Student: How does an antibody grip a site where exposed backbone and small hydrophobic patches lie among charged side chains? The target is DOPA 4,5-dioxygenase from Pseudomonadota: MTTQPSNTANAAPAARPPVPGAARKVAGYHAHVYFDAQTLEQARALCSEAAARFPLKMGRVHEKPVGPHPDWSCQLAFRAGLFEEIIVWLAMHRAGLVVFIHPVTGNDLIDHRDYAIWMGAVRPLDLSVLSGKDEPVSYEF

The starting Fv is: VH: QVQLQESGAGLVKPSETLSLTCGVAGGSIRDYSWSWIRQPPGKGLEWIGEIFDNGVTVYNPSLKSRVTISVDTSKSQFSLKLSSVTAADTAVYYCARNGDGTALIGVFDYWGQGTLVTVSS VL: DIQMTQSPSILSASVGDRVTITCRASQSIRRFLAWYQQKPGKAPTLVIYDASKLQSGVPSRFSGTESGTEFTLTISSLQPDDFATYYCQQYYSIPLTFGQGTKLEIK

Modelled complex:
Amino acid sequence: MTTQPSNTANAAPAARPPVPGAARKVAGYHAHVYFDAQTLEQARALCSEAAARFPLKMGRVHEKPVGPHPDWSCQLAFRAGLFEEIIVWLAMHRAGLVVFIHPVTGNDLIDHRDYAIWMGAVRPLDLSVLSGKDEPVSYEF
Amino acid sequence: QVQLQESGAGLVKPSETLSLTCGVAGGSIRDYSWSWIRQPPGKGLEWIGEIFDNGVTVYNPSLKSRVTISVDTSKSQFSLKLSSVTAADTAVYYCARNGDGTALIGVFDYWGQGTLVTVSS
Amino acid sequence: DIQMTQSPSILSASVGDRVTITCRASQSIRRFLAWYQQKPGKAPTLVIYDASKLQSGVPSRFSGTESGTEFTLTISSLQPDDFATYYCQQYYSIPLTFGQGTKLEIK
Repeated sequence: MTTQPSNTANAAPAARPPVPGAARKVAGYHAHVYFDAQTLEQARALCSEAAARFPLKMGRVHEKPVGPHPDWSCQLAFRAGLFEEIIVWLAMHRAGLVVFIHPVTGNDLIDHRDYAIWMGAVRPLDLSVLSGKDEPVSYEF
Repeated sequence: QVQLQESGAGLVKPSETLSLTCGVAGGSIRDYSWSWIRQPPGKGLEWIGEIFDNGVTVYNPSLKSRVTISVDTSKSQFSLKLSSVTAADTAVYYCARNGDGTALIGVFDYWGQGTLVTVSS
Repeated sequence: DIQMTQSPSILSASVGDRVTITCRASQSIRRFLAWYQQKPGKAPTLVIYDASKLQSGVPSRFSGTESGTEFTLTISSLQPDDFATYYCQQYYSIPLTFGQGTKLEIK
């Protein structure tokens, strides 16, 4: 508990107006399980068990920081309709691992910066690698 | 458009290993997951398991101890091995693609034509 | 495991009829329900996903509805091409499971 990420690491400036989020639809979610060399096998086991329980896509187990992520990570991708089931299961089974969750709405910067959900701790994302461009997505019904 | 084709031996002896390959043509094996589904003659469908393009597998718990699914992205193929077969494993075996590739996991939009595998001494 | 129970097992109908096939899940599966059509000697083809969404290329006479754990496939005006066996399938949880099928026959 030595590093408390500041509210500004993943937050917009205090005066930033809300994105017109009421118009953005959620196609699905990504959950990134964070870990390091000491917790690698714990994280692999957590993600594999999630994939064995729910129809989700388990990504690669990255043994280095990739994209905006400051830690080693593994992505779980799932439908918005499974959010309740999977998020509760992750919260109950993460056993101290940090989990970063964000929706998929067609804008990677908004999704990671404005719509972030953190379990355990807030970690500093490298937002500079995100395009911030609106892209078409398939929406959940 | 994407076409899937099962191949392998149509006759397997009891206690041996059933082995099939699915060739994927007309599209990329990447960015999707791929399943094996079987149908005993005159009966319904049973999902066997799936593999993602990154090699992660998920198996039906009822078959997990006997099943191995693998992918060879360089050959645009994925495969099924089912060990210790009995007459109960006689079925038409289909390979199939998950639809959306990311959002519709578990929905199968393209299927192979199917291949009958008979388990008989 | 989530069991999917279809009714009827066999349905006899004439061209032009409105037909309804029912599938019941043993627990809530939300809208994660697909319908497949299978003709003799052929692979299944996807008709409906997410309980009510038509797959691309499927005629608009096909529709799907849900109420609780009960799902319905309806064909509003049966055509000769529609005589087949129909399967429902849940994709809410692993293992993925199918109904036992409904054979739609010409009367």

Tutor: It has to cover those patches while leaving polar groups a partner or access to water. All the structures and binding effects we discuss are computed, not measured. Numbering is sequential along each chain; binder residues are marked heavy or light, and the rest are the target's. Each variant is compared with the template, the best design so far.

Student: Light Y49, in the framework, has no steady target contact. Does light Y49M give better affinity?

Tutor: No, far poorer predicted affinity. No reliable pose emerges, so contacts cannot explain it. The tyrosine may support the neighbouring binding loops.

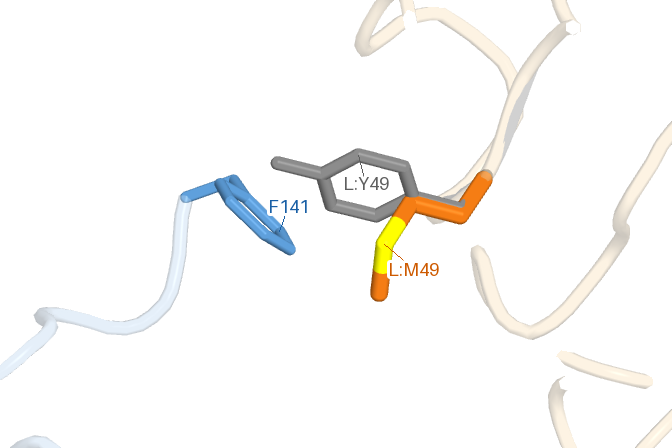
Light Y49M overlaid on the template's pose near F141, with the old side chain gray, the new one orange and target residues blue. Each close-up shows one of several predicted models, with close polar atoms joined by dashes; the discussion ignores those that don't recur across predictions.

Student: Heavy N54, in CDR-H2, hydrogen-bonds to the M58 backbone. Is the heavy N54G version a better binder?

Tutor: Yes, it is predicted to be far better, and becomes the template. The glycine only grazes R60, but heavy D31 gains a backbone hydrogen bond to K57 and heavy F52 reaches A51, while heavy L104 loosens from R79. Glycine probably permits a turn that seats its neighbours better.

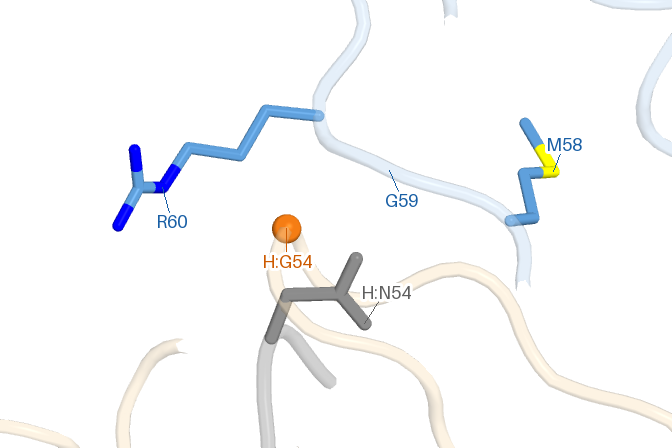
Heavy N54G beside M58, G59 and R60.

Student: Light F32, in CDR-L1, rests against R79, G81 and L82. Does the antibody bind better with light F32W?

Tutor: No, modelled binding is about the same, so the template stays. Tryptophan loses L82, and R79 trades some partners, including its salt bridge with light D50, for new backbone hydrogen bonds. The changes may cancel.

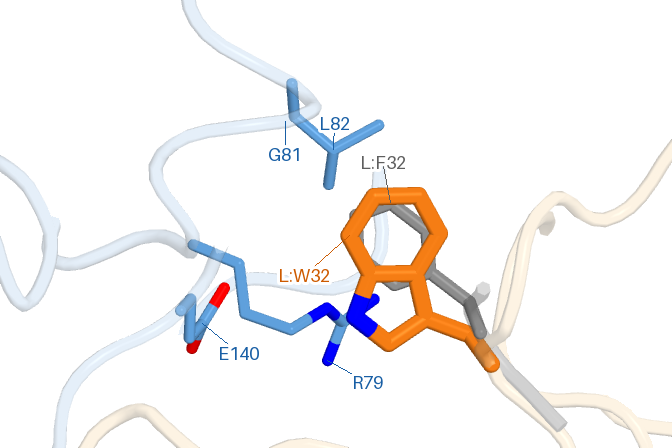
Light F32W with R79, G81, L82 and E140.

Student: Heavy I105, in CDR-H3, nestles among L56, K57, A77 and F78. Does heavy I105L outperform the template?

Tutor: No, it is predicted to underperform by a wide margin. Leucine keeps only K57 and F78, and light L96 loses P55. Both side chains are hydrophobic, so the fit probably depends on isoleucine branching nearer the backbone.

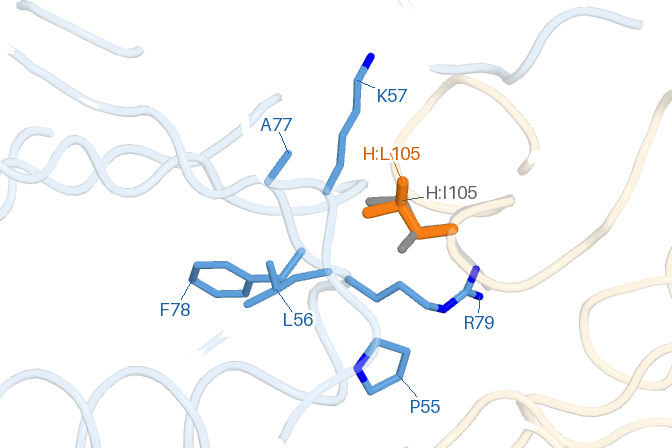
Heavy I105L among P55, L56, K57, A77 and F78.

Student: Heavy D53 forms a salt bridge with R60, and heavy A103 a backbone hydrogen bond with R79. What do heavy D53W and heavy A103N together do to affinity?

Tutor: They lower predicted affinity sharply. The pose shifts, with tryptophan against R24 and asparagine lacking a steady partner. Losing both polar anchors is a plausible cause, though the mutations' effects cannot be separated.

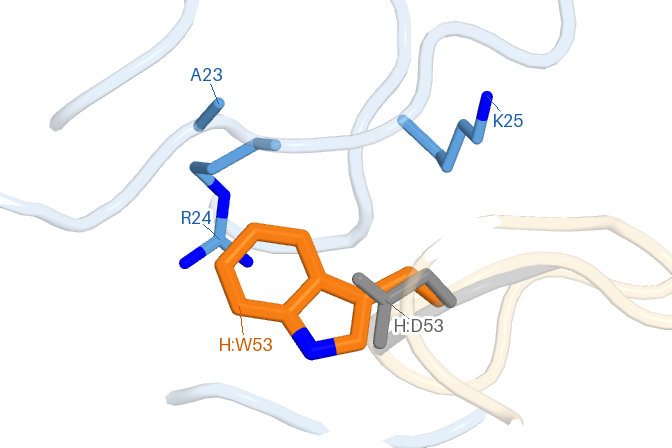
Heavy D53W near A23, R24 and K25, with the template overlaid on the variant's pose.

Student: Heavy L104, in CDR-H3, only brushes R79. Does heavy L104G improve affinity?

Tutor: No, computed affinity is about equal, and leucine stays. Glycine skims R79, E140 and F141, while heavy I105 reaches F141 and light R31 pairs with E140. The leucine side chain seems dispensable.

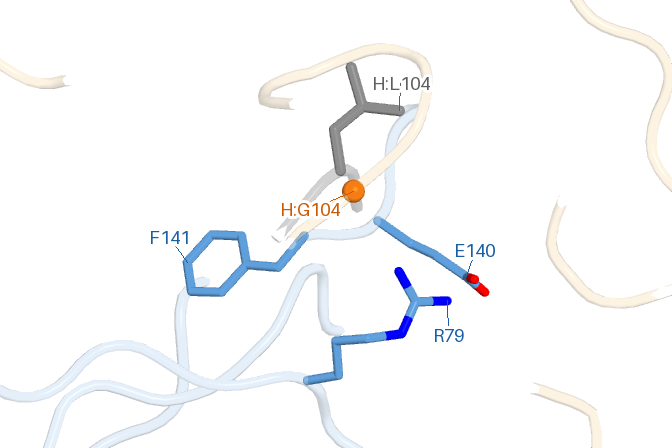
Heavy L104G near R79, E140 and F141.

Student: Heavy F52 lies against A51, K57 and M58, and heavy G54 grazes R60. Do heavy F52N and heavy G54R together make a better binder?

Tutor: No, a far poorer one in the prediction, with no dependable pose. Removing the ring may cost hydrophobic packing, and arginine may repel R60, but neither explanation is isolated here.

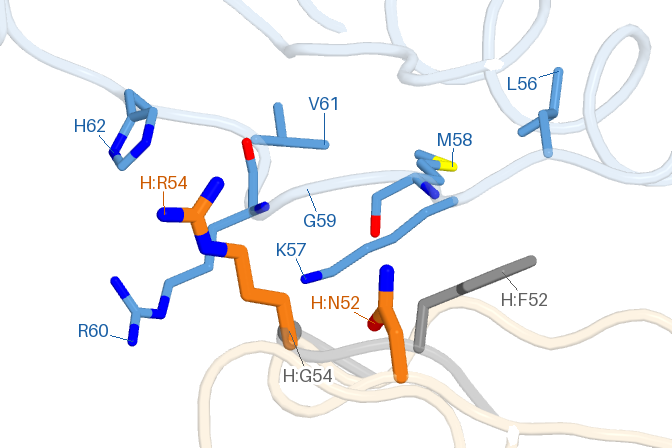
Heavy F52N and heavy G54R overlaid on the template's pose, along L56 to H62.

Student: Heavy D100, in CDR-H3, makes no lasting target contact. Is binding better with heavy D100Q?

Tutor: No, predicted binding is worse. Glutamine finds no partner either, and light Y92 stops packing against E85. The contacts explain little; aspartate may help shape its own loop.

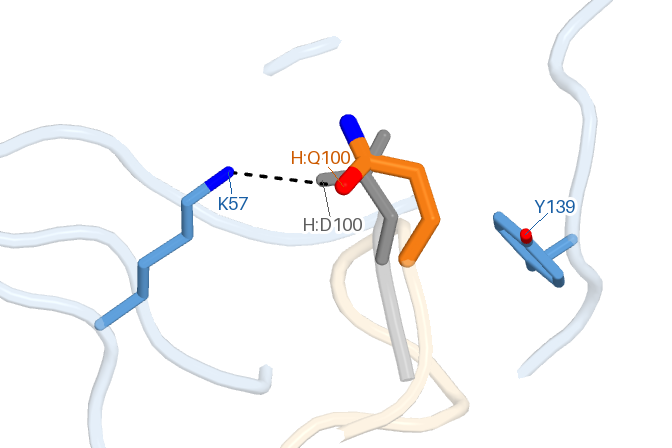
Heavy D100Q with K57 and Y139.

Student: Light R30, in CDR-L1, hydrogen-bonds to the G81 backbone and forms a salt bridge with E84. Does light R30K outperform the template?

Tutor: Yes, it is predicted to, and it becomes the template. Lysine keeps the G81 bond and pairs with E85 instead. Its shorter reach and compact charged tip may suit this helix better.

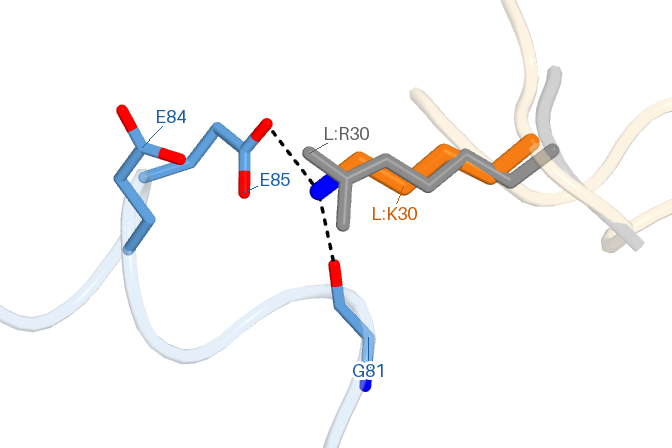
Light R30K with G81, E84 and E85.

Student: Heavy G54 still just brushes R60. What does restoring asparagine, heavy G54N, do to affinity?

Tutor: It lowers the expected affinity, although the hydrogen bond to the M58 backbone returns. That bond apparently does not repay the loss of glycine's conformational freedom.

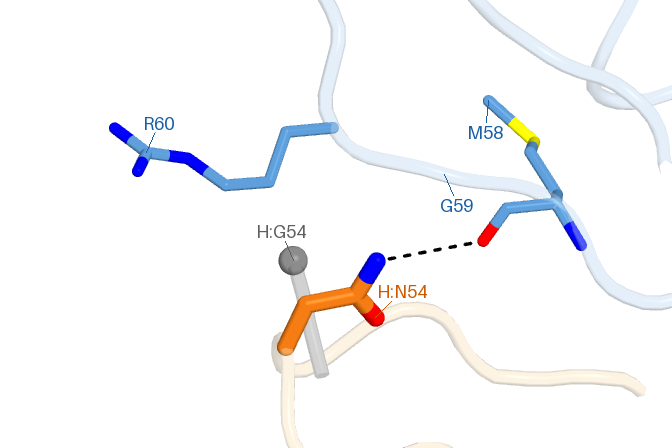
Heavy G54N beside M58, G59 and R60.

Student: Heavy T102, in CDR-H3, makes a backbone hydrogen bond to R79. Does heavy T102I, combined with heavy G54N beside R60, give better affinity?

Tutor: No, poorer predicted affinity. Isoleucine settles against A27, G28 and F78, and asparagine bonds to the G59 backbone. Since heavy G54N is unfavorable alone, it is the likelier burden.

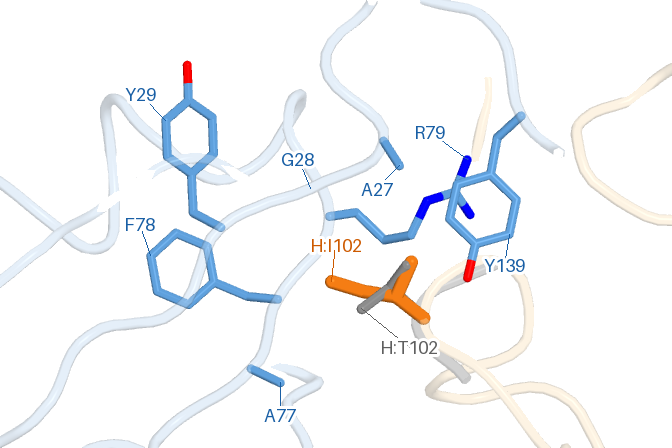
Heavy T102I near A27, G28, F78 and R79.

Student: Heavy V56, in CDR-H2, touches M58. Is the antibody a better binder with heavy V56T plus heavy T102I, again replacing the threonine that bonds to R79?

Tutor: Yes, it is the better binder in the prediction, and both mutations enter the template. Heavy T56 keeps M58 and adds S48, while heavy I102 covers A27, G28 and F78. A hydroxyl may suit the serine's surroundings, and isoleucine the nonpolar strand surface, but neither mutation appears alone, so the credit belongs to the pair.

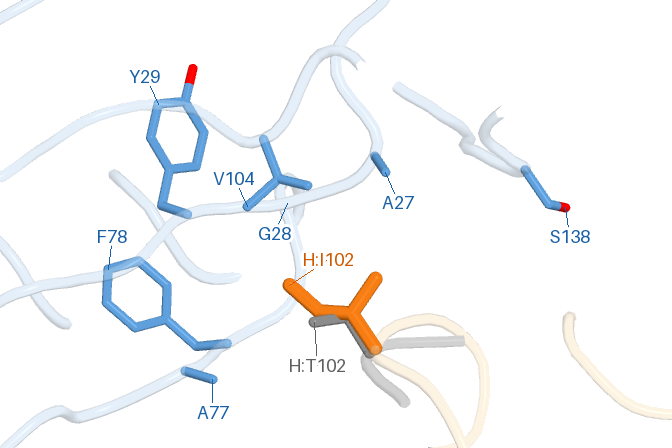
Heavy T102I near A27, G28, Y29, F78 and V104.

Student: Heavy F52 still covers A51, K57 and M58. Does the antibody bind better with heavy F52E?

Tutor: No, modelled binding is far worse. Glutamate hydrogen-bonds to the M58 backbone, but the ring's packing goes, and heavy D53, heavy T56 and heavy V58 each lose packing too. Together with the variant containing heavy F52N, this suggests the patch needs a large nonpolar side chain.

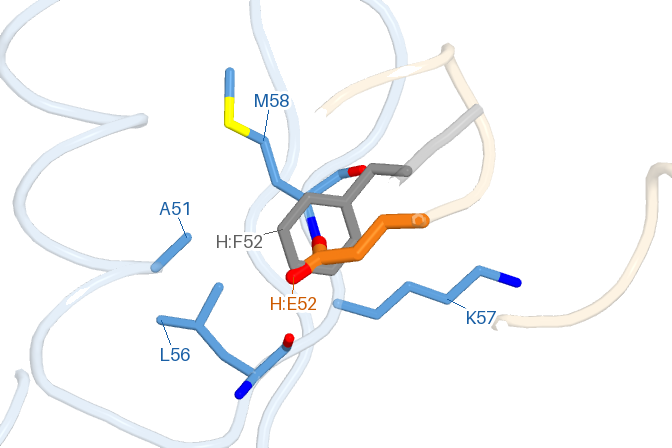
Heavy F52E with A51, L56, K57 and M58.

Student: Heavy G54 remains at the fringe of R60. Does heavy G54A outperform the template?

Tutor: No, it is predicted to underperform. Alanine leans on R60, but heavy D53 loses its packing there and heavy T56 leaves S48. With asparagine also unfavorable, even a small side chain seems to disturb this turn.

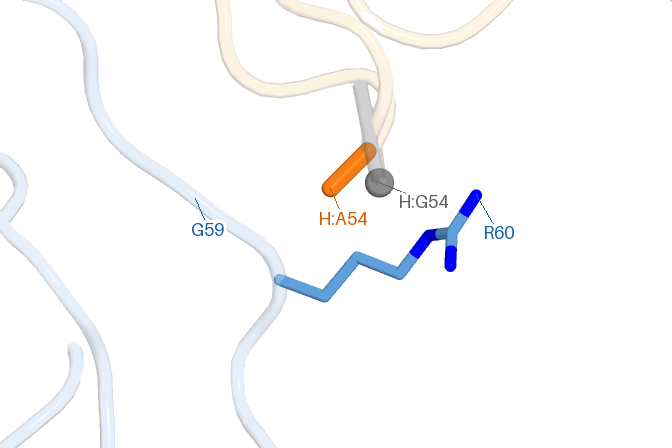
Heavy G54A beside G59 and R60.

Student: Light Y91, in CDR-L3, makes glancing contact with P55 and R79. What does light Y91F do to affinity?

Tutor: Nothing meaningful; predicted affinity holds steady, and tyrosine stays. Phenylalanine makes the same faint contacts, so the hydroxyl probably contributes little.

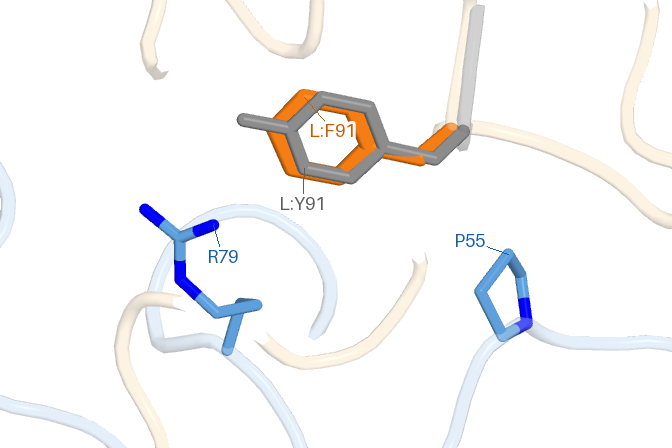
Light Y91F near P55 and R79.

Student: Which design ranks highest overall?

Tutor: The one carrying heavy N54G, heavy V56T, heavy T102I and light R30K. It is predicted to bind far better than the start, with a confidently modelled interface: VH: QVQLQESGAGLVKPSETLSLTCGVAGGSIRDYSWSWIRQPPGKGLEWIGEIFDGGTTVYNPSLKSRVTISVDTSKSQFSLKLSSVTAADTAVYYCARNGDGIALIGVFDYWGQGTLVTVSS VL: DIQMTQSPSILSASVGDRVTITCRASQSIKRFLAWYQQKPGKAPTLVIYDASKLQSGVPSRFSGTESGTEFTLTISSLQPDDFATYYCQQYYSIPLTFGQGTKLEIK

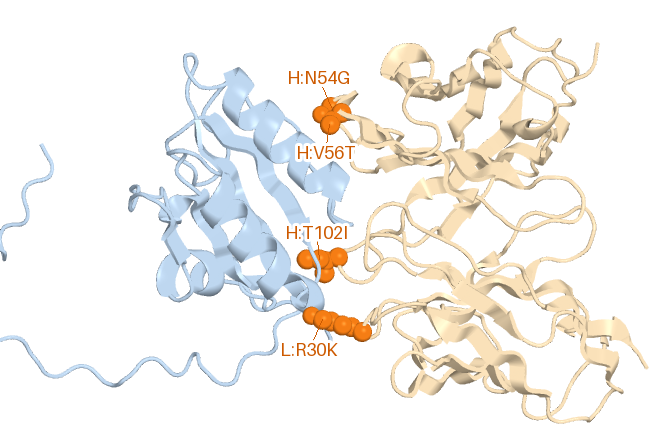
The final complex, with the target pale blue, the binder pale orange and side chains that differ from the start as orange spheres.

Student: What does this target want from a binder?

Tutor: The predictions favor closely fitted hydrophobic groups: an aromatic ring at heavy 52 over A51, K57 and M58, and isoleucine at heavy 105 against L56, K57 and A77. They favor glycine at heavy 54, and threonine at heavy 56 together with isoleucine at heavy 102. Light F32, light Y92 and light I94 extend the packing, though the latter two are never varied.

Around these, the favored design pairs charges: light K30 with E85, heavy D53 with R60 and light D50 with R79. Light 32, light 91 and heavy 104 tolerate the mutations tried, without gain.

The predictions argue against polar replacements for heavy F52, leucine at heavy 105 and side chains at heavy 54. They also warn against treating light Y49 or heavy D100 as free to change merely because neither holds the target directly.